A nanobody against a Bhargavaea phage protein

The surface this nanobody covers is helical, a mix of charged side chains and small or oily ones on a phage protein from Bhargavaea. The target sequence may be just one domain of that protein. Every structure and binding effect described here is computed, and nothing has been measured.

The target: MNDDVLKKSETNETTYLGESRERIRRKLELLLETIPEGIEKAESGDTEYTAAYLSAIEKIIIAILEEEAIAFERLVTRQE

The starting nanobody: QVQLQESGGGLVQAGGSLRLSCAASGSVSSFNFMTWYRQAPGKQREWVATMFSDGQILYASSVEGRFTLSRDNAKNTVYLQMNSLKPEDTAVYYCNLQGQGFEYWGQGTQVTVSS

Folding the sequences together gives this model.
């Protein structure tokens, strides 16, 4: 029955990491939606729309990096 | 800890309008994005529009000019005003809230546009 305790501990950690990876995946999917729209606006020749889409892309990338930082802090804290 | 409640769906004739609401309850400290998606039977989920925490809004080209996002900070609610509705807008509409370390989905609200 020691296997059950170890399995539960591994399952909790795997669930957290899986959820974090899924949140990153969702943000990457939003980025993939945003880039083609930005290309379409740039092709219309409107530099204001292009700048707006670049700003949005930057915010999505920052959110991805923030999610990674949260996951890293959890790993460092656990290793203590 | 956060619950999202969509409302405002229904049956409407083509050319009509509906306003969808996505109300957040519970403690929300911060978020990155609030997004509307839609999914018609037998089709993949489609991105509709996203509001960023700073108020910037992006729309899919299929709805731009017809749909408008807005926010009521006092009510913790985001609205999707849908004008000039077409039969191809028929779908279940889902709101999604993404933040640092969390993601929440609403249950969805049905929008049906008859010709």
């Amino acid at each position: 029955m020691n296997d059950d305790v170890l399995k539960k501990s591994e399952t909790n950690e795997t669930t957290y990491l899986g959820e974090s990876r899924e949140r990153i995946r969702r943000k990457l999917e939003l980025l993939l939606e945003t880039i083609p729209e930005g290309i379409e606006k740039a092709e219309s020749g409107d530099t204001e729309y292009t700048a707006a889409y670049l700003s949005a892309i930057e915010k999505i990338i920052i959110a991805i990096l923030e999610e990674e930082a949260i996951a890293f802090e959890r790993l460092v804290t656990r290793q203590e | 800890q956060v619950q999202l409640q969509e409302s405002g769906g229904g049956l409407v004739q083509a050319g009509g309008s509906l306003r969808l609401s996505c109300a957040a309850s519970g403690s929300v400290s911060s978020f990155n994005f609030m997004t509307w998606y839609r999914q018609a039977p037998g089709k993949q989920r489609e991105w509709v529009a996203t509001m960023f925490s700073d108020g910037q809004i992006l729309y899919a080209s299929s709805v731009e000019g017809r749909f408008t996002l807005s926010r009521d900070n006092a009510k913790n609610t985001v609205y999707l005003q849908m004008n000039s509705l077409k039969p191809e807008d028929t779908a279940v509409y889902y709101c999604n809230l993404q933040g640092q370390g969390f993601e929440y989905w609403g249950q969805g609200t049905q929008v049906t546009v008859s010709s």

Residues are numbered sequentially along each chain, without an antibody numbering scheme. Substitutions are always in the nanobody, and each mutant is built on and compared with the reference, the best design so far.

1. The mutant has asparagine in place of Ser30, glutamate in place of Gln98 and lysine in place of Gln100. Ser30, in CDR1, has no steady contact. In CDR3, Gln98 rests on the target's Arg26, while Gln100 hydrogen-bonds to its Glu66 and touches Ile70. This mutant is predicted to bind better and becomes the reference. Glu98 forms a salt bridge with the target's Lys27 and leans on Arg23, Lys100 lies against Glu66, and Asn30 stays free. Matching charges probably help, though no substitution is tested alone.

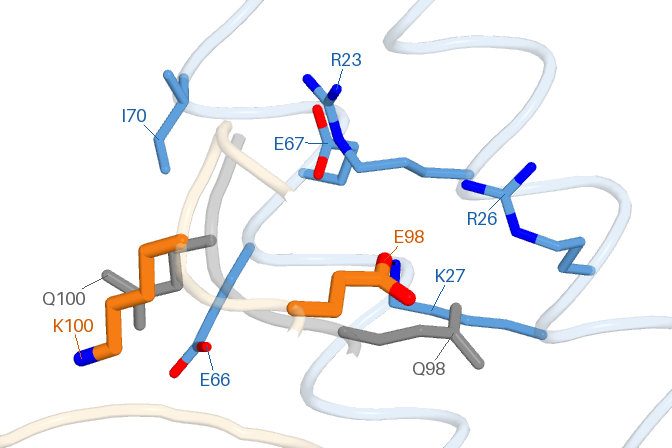
Glu98 and Lys100 near the target's Arg23, Lys27 and Glu66, with old side chains gray, new ones orange and target residues blue. Throughout, dashed lines are the polar contacts of just the one model drawn; the text counts only contacts that most of the models share.

2. Histidine goes in place of Phe33, tyrosine in place of Phe52 and phenylalanine in place of Leu58. On the target, Phe33 covers Lys27, Ile60 and Ala63, Phe52 covers Ala56, Lys59 and Ile60, and Leu58 touches Thr34 and Ala56. The combination is predicted to be very harmful. No reliable pose emerges, so one can only suspect that this largely nonpolar patch resists added polarity or bulk.

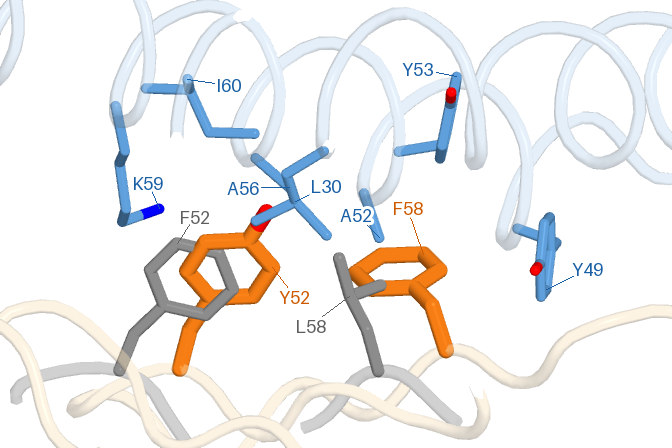
Tyr52 and Phe58 with the target's Tyr53, Ala56, Lys59 and Ile60.

3. Aspartate comes in place of Gln56, methionine in place of Leu58 and arginine in place of Gly101. Gln56, in CDR2, hydrogen-bonds to the target's Lys59 and Ala52 backbone, Leu58 meets its Thr34 and Ala56, and the Gly101 backbone bonds to its Arg23. Binding is predicted to be much weaker. Met58 keeps leucine's contacts and Asp56 pairs with Lys59, but the bonds to Ala52 and Arg23 disappear, and Arg101 approaches the target's like-charged Arg74. These changes may outweigh the new salt bridge.

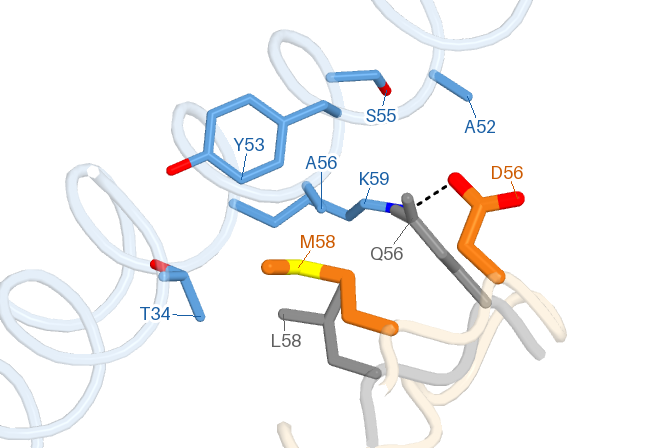
Asp56 and Met58 beside the target's Thr34, Ala52, Ala56 and Lys59.

4. This mutant carries alanine in place of Gln56 and glutamine in place of both Glu98 and Glu103. Gln56 bonds to the target's Ala52 and Lys59, while the glutamates pair with its Arg23, Arg26 and Lys27. The prediction is for far worse binding. Ala56 of the nanobody makes no steady contact, and although Gln98 still hydrogen-bonds to Lys27, the CDR3 salt bridges are gone. Neutral amides seem poor partners for this basic cluster, but losing Gln56 may matter too.

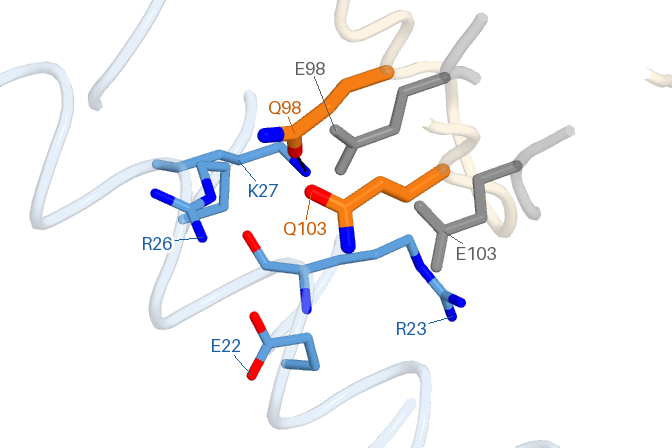
Gln98 and Gln103 facing the target's Arg23, Arg26 and Lys27.

5. Here histidine stands in place of Asn32, lysine in place of Phe33 and tryptophan in place of Gly101. Asn32 grazes the target's Ala63 and Glu66, Phe33 lies over its Lys27, Ile60 and Ala63, and Gly101 bonds to Arg23. The mutant is predicted to bind far more weakly and has no dependable pose. A positive charge beside the target's Lys27 and a large ring replacing glycine are both plausible causes.

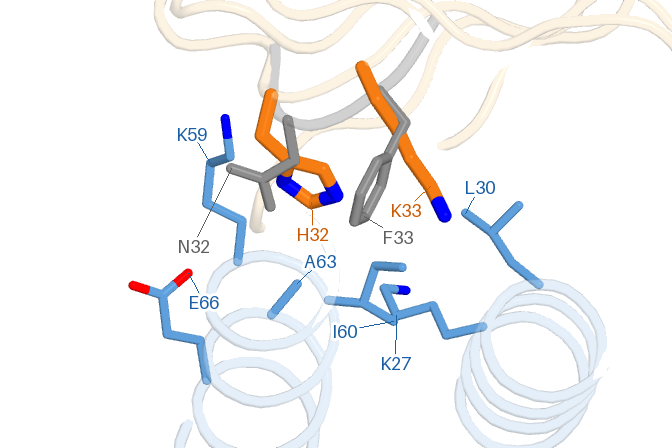
His32 and Lys33, laid onto the reference pose, near the target's Lys27, Ile60, Ala63 and Glu66.

6. CDR2 receives glutamate in place of Gln56, which bonds to the target's Ala52 and Lys59, and lysine in place of Leu58, which touches its Thr34 and Ala56. The pair is predicted to be very harmful. Glu56 merely rests on Ala52, and Lys58 reaches the target's Glu37 for a salt bridge but leaves Ala56. Unlike glutamine, glutamate cannot donate a hydrogen bond to a backbone carbonyl, which may explain part of the loss.

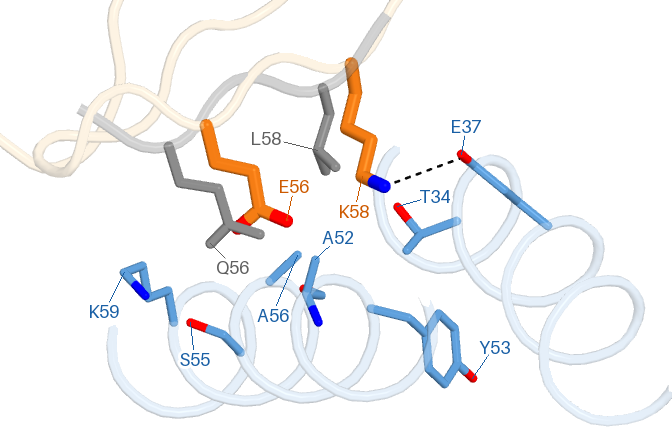
Glu56 and Lys58 among the target's Thr34, Glu37, Ala52 and Lys59.

7. The substitutions are tryptophan in place of Phe33, arginine in place of Gln56 and glycine in place of Leu58. The old residues all meet the target, Phe33 around Lys27 and Ile60, Gln56 at Ala52 and Lys59, and Leu58 at Thr34 and Ala56. Much worse binding is predicted. Trp33 adds the target's Leu30 to its contacts, but Arg56 turns to Ser55 and Gly58 hardly reaches Tyr53. The larger ring apparently cannot make up for what CDR2 gives away.

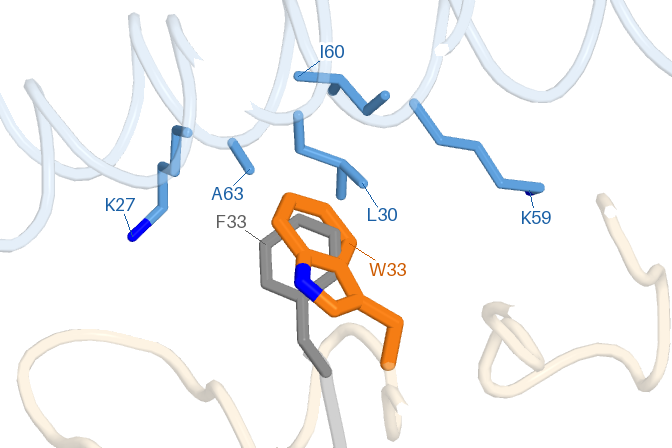
Trp33 against the target's Lys27, Leu30, Ile60 and Ala63.

8. Tyrosine appears in place of both Phe52, which sits on the target's Ala56, Lys59 and Ile60, and Glu98, which pairs with its Lys27. This mutant is predicted to bind much more weakly. Tyr52 loses Ile60, and Tyr98 touches Lys27 without a salt bridge. The hydroxyl at 52 may suit the oily site poorly, though the lost charge could be equally responsible.

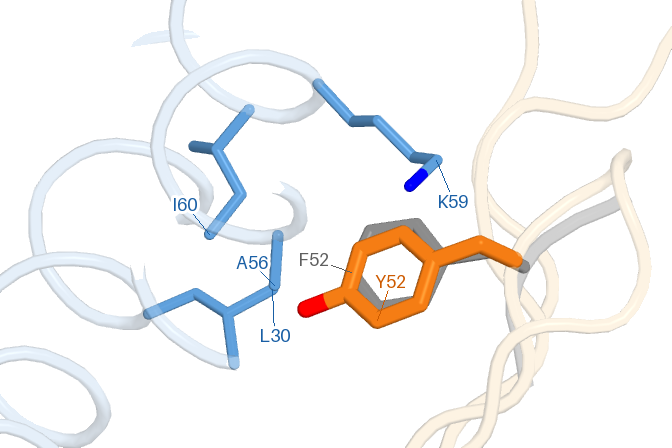
Tyr52 with the target's Leu30, Ala56, Lys59 and Ile60.

9. CDR3 takes aspartate in place of both Phe102 and Glu103. Phe102 only brushes the target's Arg23, whereas Glu103 forms salt bridges with Arg23 and Arg26. The change is predicted to be helpful, and both substitutions enter the reference. Asp103 keeps those bridges, Asp102 remains peripheral, and the nanobody's Thr50 regains a contact with the target's Leu30. Extra negative charge or a snugger fit of the shorter acid might help, but the contacts do not settle it.

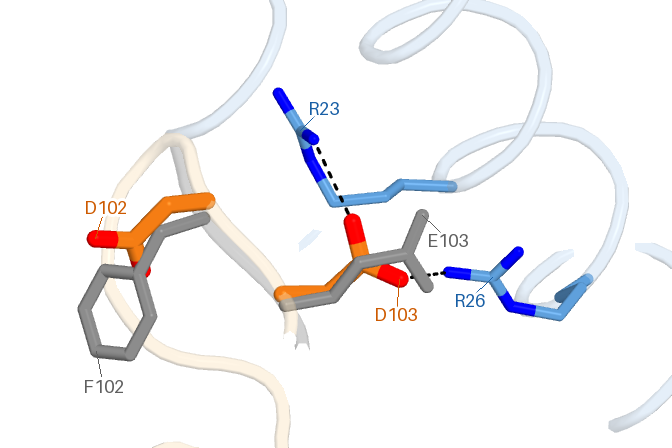
Asp102 and Asp103 beside the target's Arg23 and Arg26.

10. The mutant puts aspartate in place of both Asn96 and Glu98, and serine in place of Asp103. Asn96 skims the target's Arg26, Glu98 now bridges its Arg26 and Lys27, and Asp103 bridges Arg23 and Arg26. It is predicted to bind worse. Asp98 pairs only with Lys27, Ser103 simply touches Arg23, and Asp96 stays marginal. The net charge is unchanged, which suggests that the acids' reach and placement count.

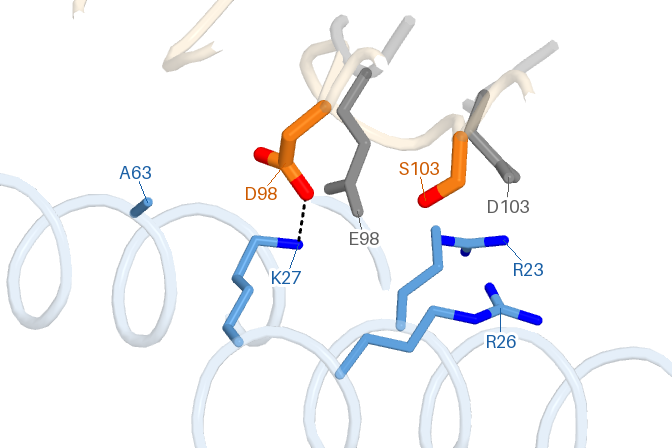
Asp98 and Ser103 near the target's Arg23, Arg26 and Lys27.

11. Phenylalanine goes in place of Leu58, aspartate in place of Asn96 and asparagine in place of Asp102. Leu58 nestles against the target's Thr34, Tyr53 and Ala56, while the other two barely reach its arginines. The set is predicted to be very harmful, with no trustworthy pose. Phe58 also features in mutant 2, so crowding by the ring is a reasonable but unproven explanation.

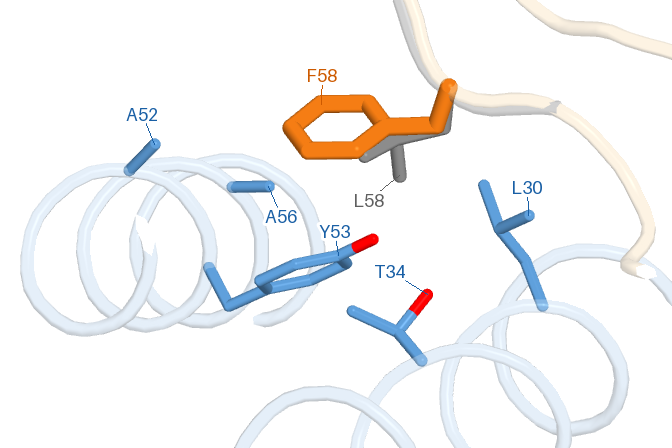
Phe58, laid onto the reference pose, among the target's Leu30, Thr34, Tyr53 and Ala56.

12. Isoleucine is used in place of both Val28 and Met34, CDR1 residues with no steady target contact. The pair is predicted to be harmless, with binding about the same, and the reference stays. Neither isoleucine engages the target, which probably explains the indifference.

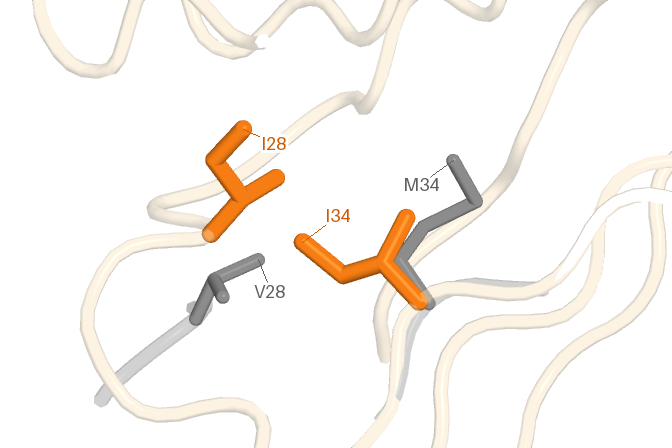
Ile28 and Ile34, with the old nanobody laid onto the new pose and no target residue close enough to draw.

13. CDR1 gets isoleucine in place of Val28, aspartate in place of Asn32 and leucine in place of Phe33. Val28 is free of the target, Asn32 grazes its Glu66, and Phe33 now touches its Lys27 and Ala63. Tighter binding is predicted, and all three substitutions join the reference. Ile28 still touches nothing on the target, Leu33 keeps only Lys27, and Asp32 sits near the like-charged Glu66, so the contacts do not explain the gain. Mutant 12 hints that it comes from position 32 or 33.

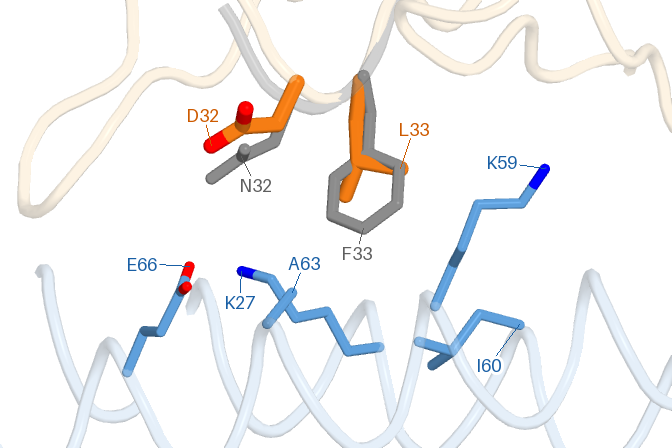
Asp32 and Leu33 with the target's Lys27, Ala63 and Glu66.

14. Glutamine comes in place of Glu98, which bridges the target's Arg26 and Lys27, and phenylalanine in place of Lys100, which now bridges its Glu66. The mutant is predicted to bind far worse. The pose shifts, Gln98 keeps just a hydrogen bond to Lys27, Phe100 scarcely meets Ile70, and the nanobody's Asp103 loses its bridge to Arg23. The charge pairs seem to hold CDR3 in position together.

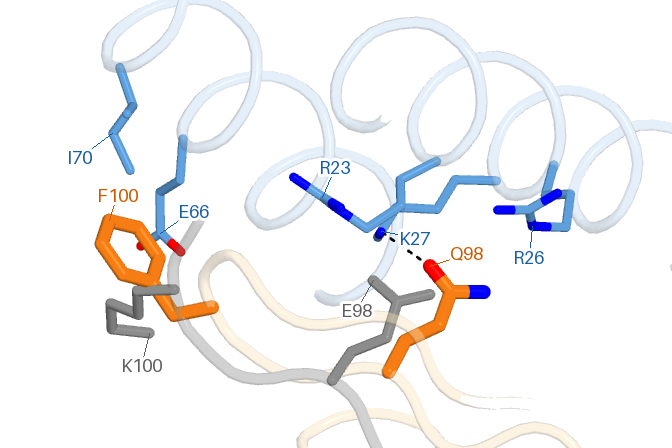
Gln98 and Phe100 near the target's Arg26, Lys27, Glu66 and Ile70.

15. This mutant has serine in place of Asn30, alanine in place of Gly101 and phenylalanine in place of Asp102. Asn30 makes no steady contact, Gly101 bonds through its backbone to the target's Arg23, and Asp102 brushes the same arginine. The changes are predicted to be harmless but no help, and are not kept. Ala101 preserves the backbone bond and touches the target's Tyr16 and Ile70, so a methyl group appears to fit. Ser30 and Phe102 remain uninvolved or nearly so, suggesting that their earlier replacement mattered little.

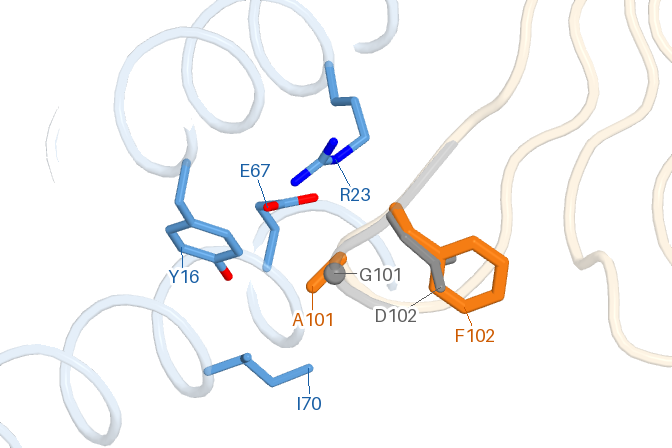
Ala101 and Phe102 by the target's Tyr16, Arg23 and Ile70.

16. Phenylalanine stands in place of Gly101, whose backbone bonds to the target's Arg23, and isoleucine in place of Asp102, which grazes it. Binding is predicted to be far weaker. Phe101 rests on the target's Ile70 but loses the backbone bond, while Ile102 stays at the edge. Together with the arginine and tryptophan mutants, this suggests that position 101 has little room.

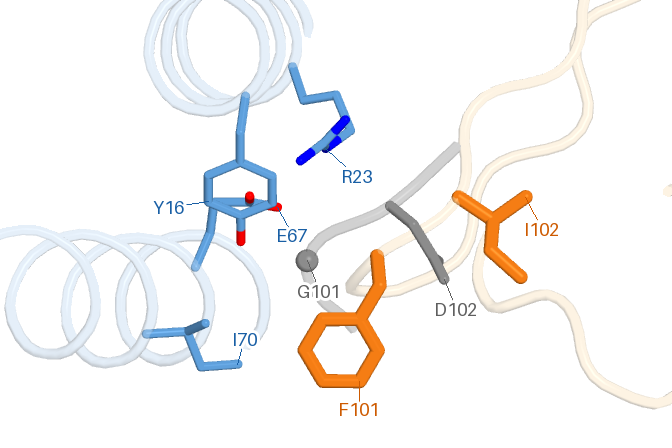
Phe101 and Ile102 near the target's Tyr16, Arg23, Glu67 and Ile70.

The best design overall is mutant 13, which has a confidently modelled interface and is predicted to bind far better than the start. It carries Ile28, Asn30, Asp32, Leu33, Glu98, Lys100, Asp102 and Asp103.

Its sequence: QVQLQESGGGLVQAGGSLRLSCAASGSISNFDLMTWYRQAPGKQREWVATMFSDGQILYASSVEGRFTLSRDNAKNTVYLQMNSLKPEDTAVYYCNLEGKGDDYWGQGTQVTVSS

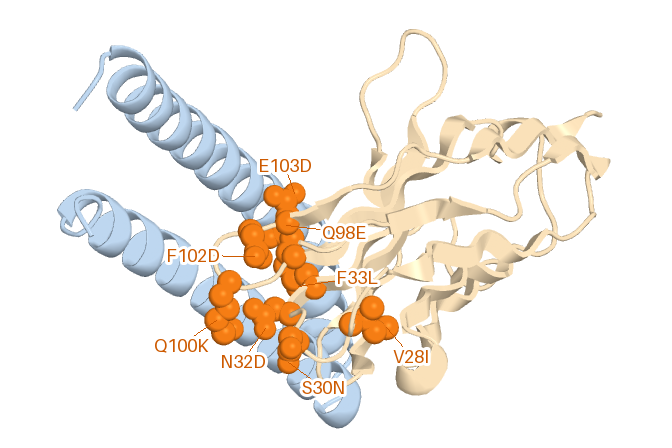
The whole final complex, with the target pale blue, the nanobody pale orange and side chains that differ from the start as orange spheres.

The predictions favor a CDR3 whose charges complement the target: glutamate at 98 and aspartate at 103 for the target's Arg23, Arg26 and Lys27, and lysine at 100 for its Glu66. Position 101 does best with glycine or alanine, leaving its backbone bonded to Arg23.

In CDR2 they favor nonpolar Phe52 and Leu58 over the patch around the target's Ala56, with Gln56 hydrogen-bonding to the target's Ala52 and Lys59, and Asp54 pairing with that lysine. The nanobody's Trp47 and Thr50 cover the target's Leu30, and its Tyr37 and Trp105 meet Arg26, though none of these is varied. Leucine suffices at 33, and positions 28, 30, 34 and 102 look tolerant.

Since substitutions come in groups, each preference is an inference. The predictions argue against removing the charge at 98 or 103, adding bulk at 101, putting histidine or lysine at 33, and replacing Phe52, Gln56 or Leu58, even when the replacement offers a new salt bridge.